The target is a phage head-tail adaptor, a protein of the junction between a bacteriophage's capsid and its tail. The site is an exposed stretch of β-strand rich in lysine and glutamate, with valines near one end and a helix bearing a tyrosine near the other.

Target sequence: MKSSRVAIILCYDERVEVEKGVWEKKTVEKKVKAEKEKIYQRRLDKAMADGQVLTARFSVRSNYVTDTLDYVKYNGKEYKVNIGTESDDGHYTIIELGELK

Starting minibinder, 80 residues: HDPDSRYVSIKLDFRARGRPYTATFVKEKDRFRFAELKEGGRVLSPAAWRRAARLVREAERNIDAGNLAKAIEALRRIVQ

The binder lays its first strand and the preceding loop along target K25 to K31, pairing backbone to backbone. Its second helix covers target V16, V18 and E24, while its N-terminal loop reaches target K33, R61 and Y64.

The structures, and the effect of each mutation, come from a model's predictions and are not measurements. Each candidate is compared with its parent, the best design up to that point.

## Candidate 1: K11H

Binder K11, in the first strand, pairs with the backbone of target T27 and forms a salt bridge with E29, but also lies near the positive K73. With histidine, predicted binding is about the same, and the parent stays. H11 keeps the pairing, rests against T27 and E29, and hydrogen bonds to E29, which may make up for the lost salt bridge.

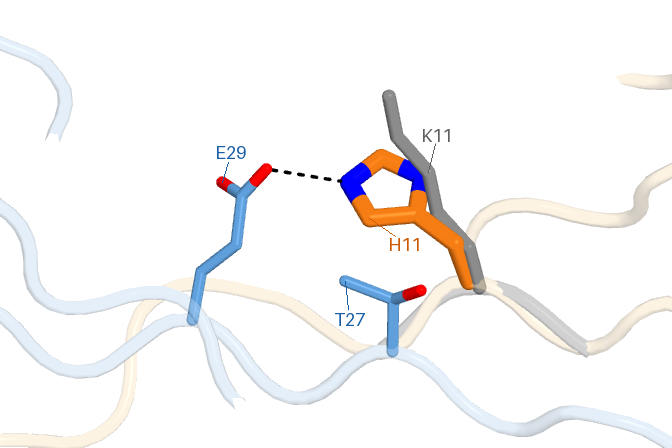
K11H beside target T27 and E29, with the old side chain in gray, the new one in orange and target residues in blue. Only one of the repeated predictions is pictured each time, with dashes for its possible hydrogen bonds; the text follows the consensus of the predictions, so the two can differ.

## Candidate 2: R6E and L12R

Binder R6 makes a backbone hydrogen bond with target K31, despite their like charges, and binder L12 leans on target K26. The double mutant is a poorer predicted binder and is set aside. The model cannot place it reliably, so there are no new contacts to read, and either mutation could be responsible.

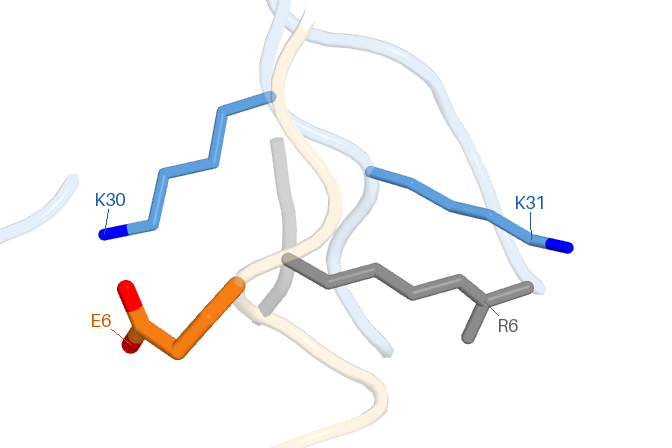
R6E with target K30 and K31.

## Candidate 3: D13H

Binder D13 pairs with the backbone of target K25 and lies against that residue. Histidine brings a large predicted loss, so aspartate stays. No dependable bound arrangement emerges. A small acid probably suits the neighbouring lysine better than a bulkier, mostly neutral ring does.

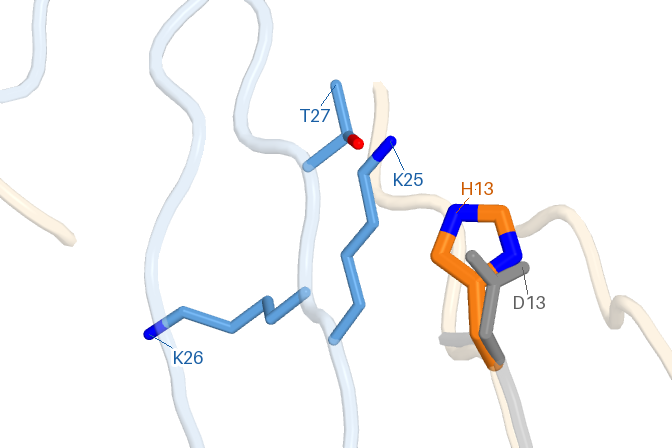
D13H laid onto the parent's pose, near target K25, K26 and T27.

## Candidate 4: L12E

This time binder L12, which contacts target K26, changes alone. The modelled interaction gets much weaker, and leucine is retained. The variant has no settled position on the target. An acid beside a lysine looks attractive, but much of a lysine side chain is hydrocarbon, and leucine probably serves by covering that nonpolar stem.

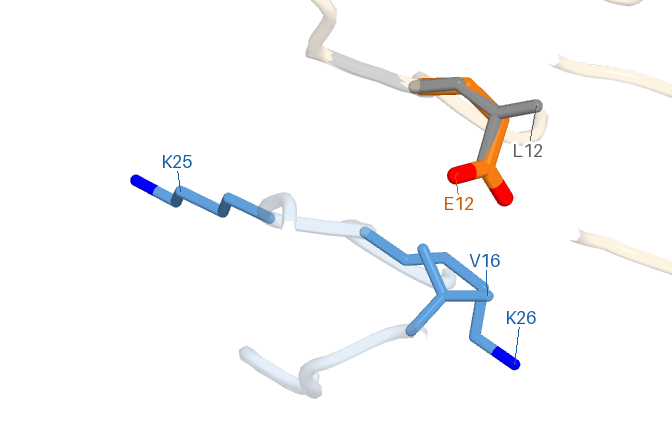
L12E superimposed on the parent's pose, with target V16, K25 and K26.

## Candidate 5: K11E and D13Y

Both binder residues belong to the strand pairing: K11 bonds to target T27 and bridges to E29, while D13 bonds to target K25. Together the mutations are predicted to diminish binding, and neither is kept. The docking becomes uncertain. Repulsion between E11 and target E29 is plausible, as is a cost for removing the acid beside K25, but the effects cannot be separated.

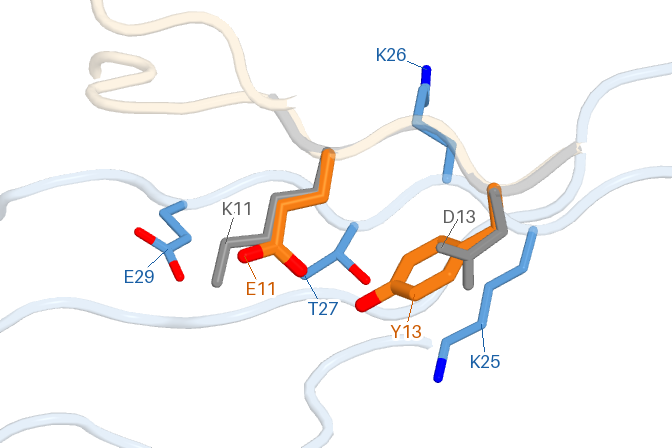
K11E and D13Y laid onto the parent's pose, with target K25, K26, T27 and E29.

## Candidate 6: D4Y and V8Q

In the binder's loop, D4 forms salt bridges with target K33 and R61; in its strand, V8 pairs with target E29 and touches K30 and K31. This candidate is far less likely to bind, by the model, and is dropped. Its placement is unresolved. The loss could reflect the missing salt bridges, the removal of a strand-favouring valine, or both.

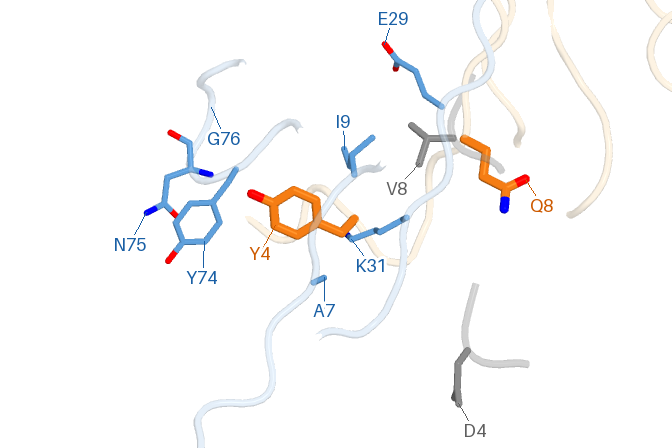
D4Y and V8Q on the parent's pose, among target residues including I9, E29, K31 and Y74.

## Candidate 7: Y7E

Binder Y7, at the start of the first strand, rests on target V28 and K30. Glutamate gives a large predicted gain, and this candidate becomes the parent.

E7 takes over the backbone hydrogen bond to target K31 from binder R6, and binder V8 loses its pairing and packing with target E29. Further along, binder K11 settles against target E29, D13 gains a salt bridge to target K25, and F14 meets target E24. An acid probably suits the positive surroundings of K30 and K31, although E7 forms no salt bridge itself. Much of the benefit may come from reseating the whole strand.

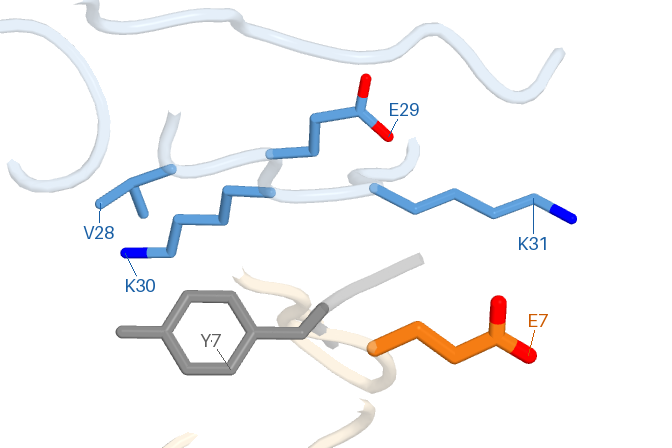
Y7E alongside target V28, E29, K30 and K31.

## Candidate 8: D13I

Binder D13 now holds target K25 through a salt bridge as well as backbone pairing and packing. Isoleucine makes a much poorer predicted binder and is not carried forward. The model finds no convincing complex. Isoleucine is normally comfortable in a strand, so the result suggests that aspartate's charge matters more here than strand preference.

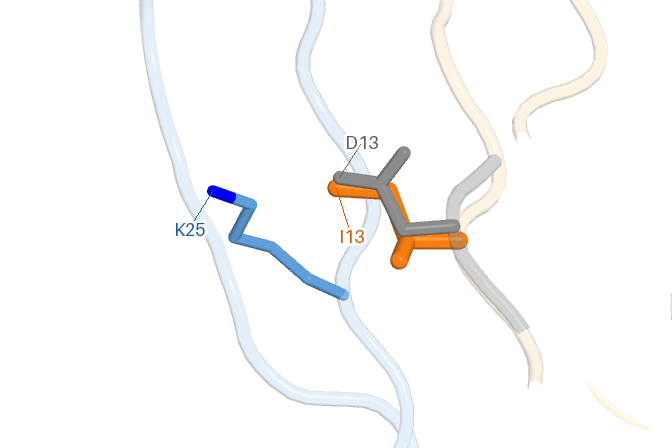
D13I laid onto the parent's pose beside target K25.

## Candidate 9: E7W

Binder E7 pairs with the backbone of target K31. With tryptophan the modelled interaction gets weaker, so glutamate stays. W7 preserves that bond and adds packing against target I9, E29 and K31, so extra contact is evidently not enough. Both tyrosine and tryptophan trail glutamate, which points to a preference for negative charge over aromatic bulk.

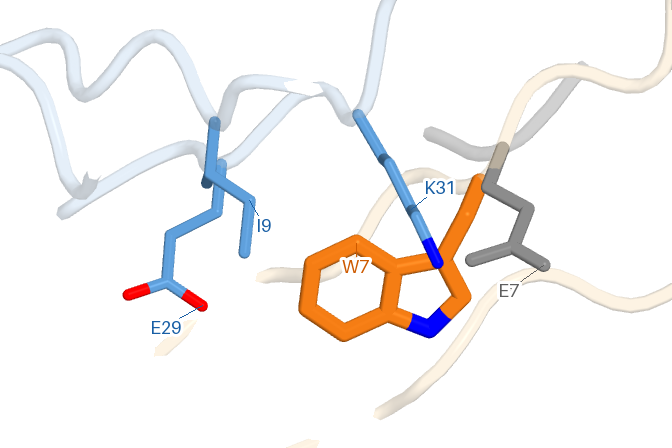
E7W with target I9, E29 and K31.

## Candidate 10: D2Q

Binder D2 touches target Y64 in the starting design but has no lasting contact in the present parent. Glutamine leaves predicted binding essentially unchanged and is not adopted. Q2 finds no regular partner either, as one might expect of a loose chain end.

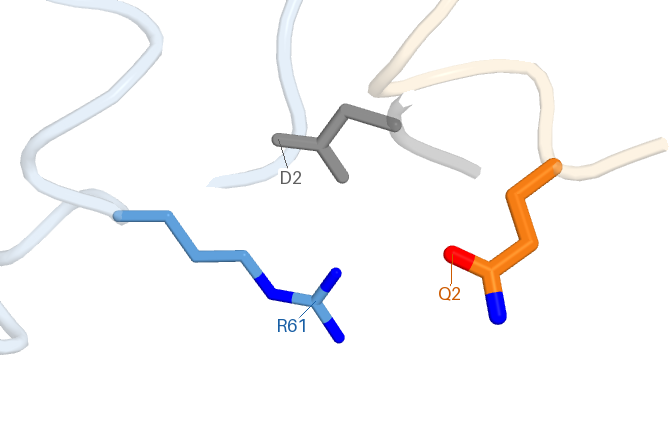
D2Q near target R61, with the parent binder laid onto the new pose.

## Candidate 11: K11S and F14R

Binder K11 pairs with target T27 and lies against E29, while binder F14 covers target E24. The result is a large predicted loss, and the parent stands. No trustworthy pose is available to explain it. Serine would offer less reach toward E29, and arginine would replace a nonpolar ring with a flexible charge; either could be costly.

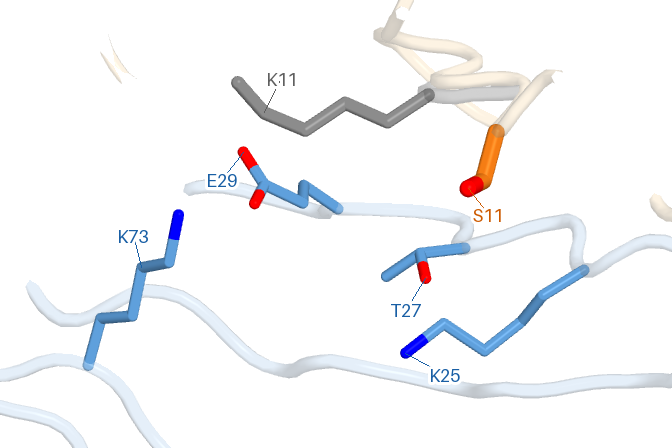
K11S superimposed on the parent's pose, with target K25, T27, E29 and K73.

## Candidate 12: L68Y

Binder L68 projects from the second helix onto target V16 and K26. Tyrosine is predicted to boost binding greatly, and it joins E7 in the new parent. Y68 touches the same residues, so no new partner explains the gain. Its broad ring may simply cover the valine and the lysine's hydrocarbon stem more fully, with a hydroxyl that tolerates the polar surroundings.

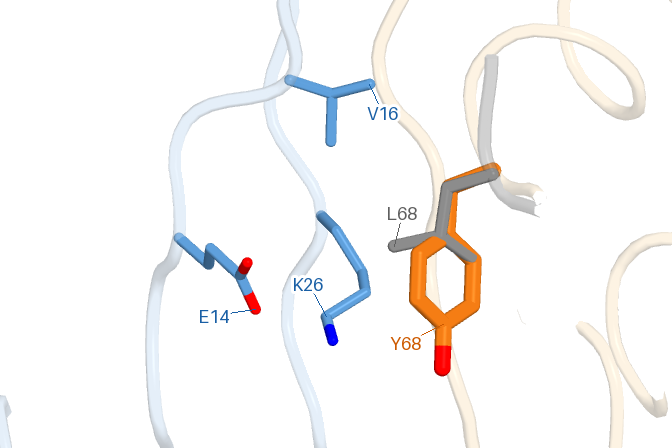
L68Y with target E14, V16 and K26.

## Candidate 13: V8I and N62Y

Binder V8 now only grazes target V28, E29 and K30, and N62, in the binder's first helix, has no consistent target contact. The candidate is about as likely to bind, by the model, and the parent is kept. I8 makes the same glancing contacts and Y62 stays unengaged, so the added bulk seems to go unused.

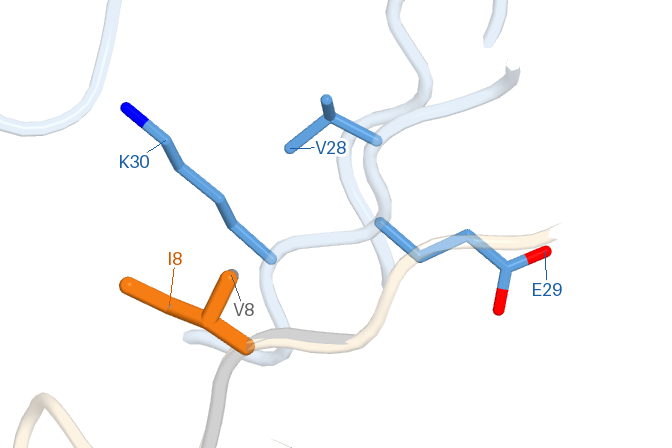
V8I beside target V28, E29 and K30.

## Candidate 14: D13P and E73Y

Binder D13 has its backbone bond and salt bridge to target K25, while E73, on the second helix, just brushes target V18. The modelled interaction becomes far weaker, and both mutations are discarded.

P13 still touches K25 but loses both polar links, and Y73 makes no stable contact. Binder F14, R15 and I72 all let go of target E24, which new contacts from binder R6 and S9 fail to offset. Proline, lacking both a backbone NH and a charge, is the likelier cause, though it is not tested alone.

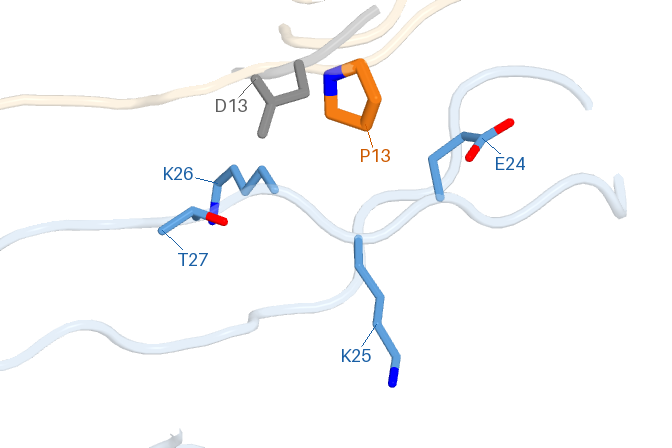
D13P with target E24, K25, K26 and T27.

## Candidate 15: F14R and R76K

These binder residues converge on target E24: F14 lies against it, and R76 forms salt bridges to it and to target E19. The pair is predicted to diminish binding sharply and is not retained. The binder docks differently, with neither R14 nor K76 holding the target. Lysine keeps the charge but lacks arginine's reach and forked hydrogen-bonding group. However, F14R also appears in candidate 11, so R76K need not be the cause.

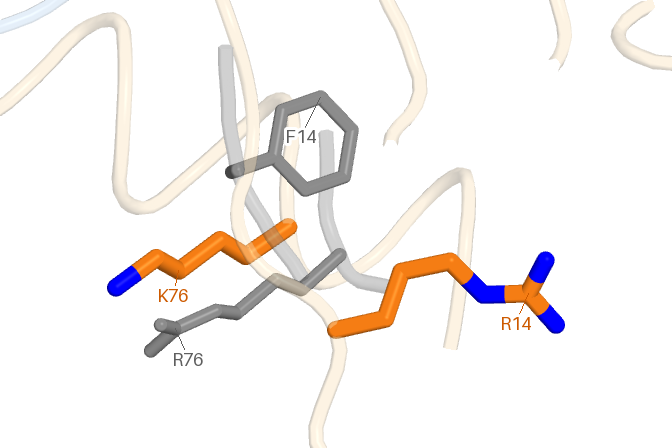
R76K and F14R, with the parent binder laid onto the new pose and no target residue close enough to draw.

## Candidate 16: E7K and F14H

The mutations flank the paired segment, where binder E7 bonds to target K31 and binder F14 contacts target E24. This is a far poorer predicted binder, so the parent remains. The model cannot settle on a complex. A lysine near target K30 and K31 could be repelled, and histidine is smaller and more polar than phenylalanine, but their shares of the loss are unknown.

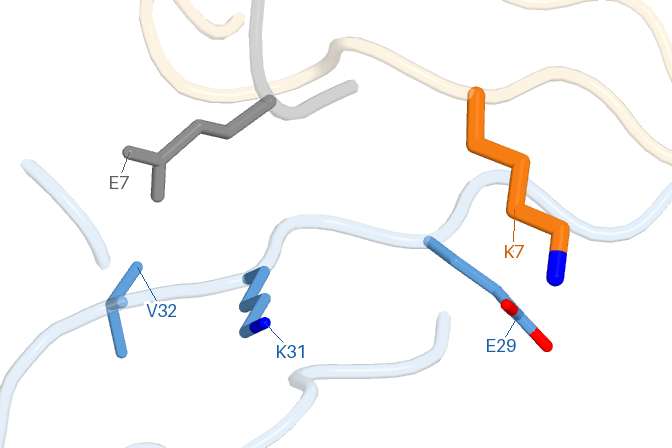
E7K laid onto the parent's pose, with target E29, K31 and V32.

## Candidate 17: E73D

Binder E73 makes only marginal contact with target V18. Shortening it to aspartate brings no appreciable predicted gain or loss, and glutamate stays. D73 no longer reaches the target consistently, suggesting that the contact contributes little.

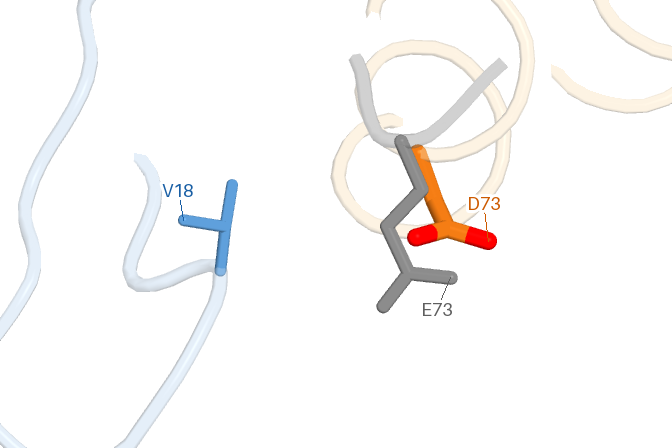
E73D near target V18.

## Candidate 18: V8I

Binder V8, skimming target V28, E29 and K30, now changes alone. The modelled interaction holds about level, and the parent is unchanged. Isoleucine touches the same residues just as lightly. In agreement with candidate 13, these β-branched side chains appear interchangeable here.

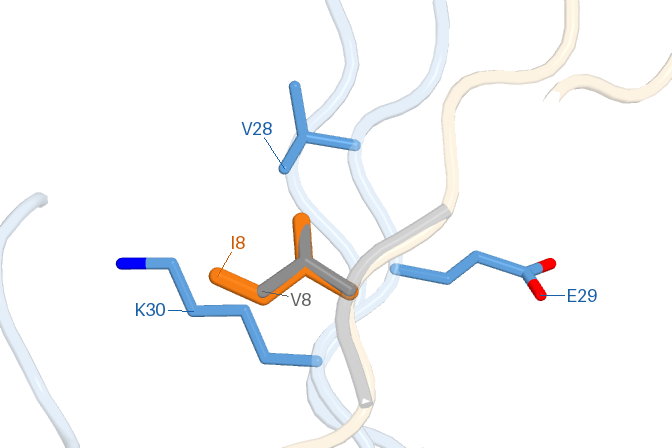
V8I with target V28, E29 and K30.

## Candidate 19: S5E and R6P

Binder S5 and R6 lie in the loop before the first strand, and neither has a persistent target contact in the parent. Together the mutations give a predicted gain, and both are carried forward.

P6 nestles against target V32 and Y64, while E5 only brushes Y64. Binder D4 gains a salt bridge to target R5 and a backbone hydrogen bond to Y64. Proline may stiffen the loop in a useful shape, and the more negative charge may suit this basic region, but neither mutation can be credited alone.

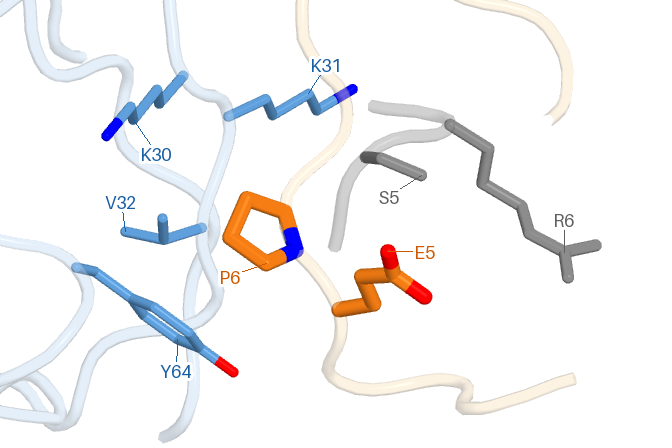
R6P and S5E near target K30, K31, V32 and Y64, with the parent binder laid onto the new pose.

## The final design

Candidate 19 is the best overall, carrying S5E, R6P, Y7E and L68Y. It is a far better predicted binder than the start, and its interface is modelled with confidence.

Final sequence: HDPDEPEVSIKLDFRARGRPYTATFVKEKDRFRFAELKEGGRVLSPAAWRRAARLVREAERNIDAGNYAKAIEALRRIVQ

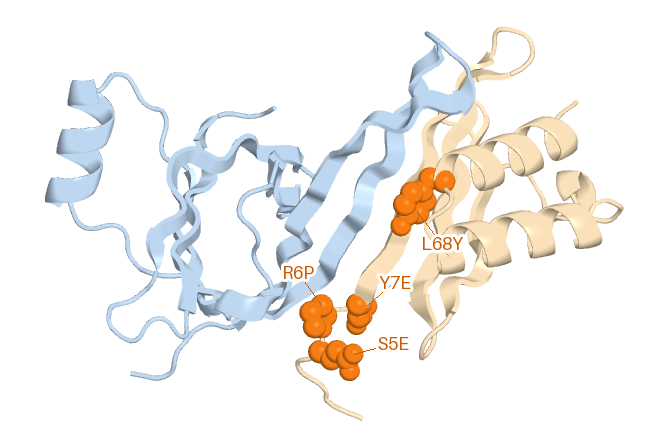
The whole final complex, with the target in pale blue, the binder in pale orange and side chains that differ from the start as orange spheres.

## What this target wants

The predictions favour a paired strand, with binder positions 7, 9, 11 and 13 bonding to the backbones of target K31, E29, T27 and K25, respectively. At the ends, opposite the lysines, they favour acids: glutamate at 7 and aspartate at 13. Position 11 accepts lysine or histidine, each able to engage target E29.

Beside the strand, they favour nonpolar cover for target K26, V16 and V18, supplied by binder I10, L12, Y68, A69 and I72, with tyrosine much preferred to leucine at 68. Binder F14 and R76 seem worth keeping around target E24, as does an acidic loop with P6 against target V32 and Y64 and D4 bridging to target R5 and R61. The evidence for those choices comes only from paired mutations.

The predictions argue against replacing binder D13, putting a charge at 12 or placing a large aromatic at 7, and proline within the paired strand looks risky. The changes D2Q, V8I, N62Y and E73D, at or beyond the rim of the interface, make little predicted difference.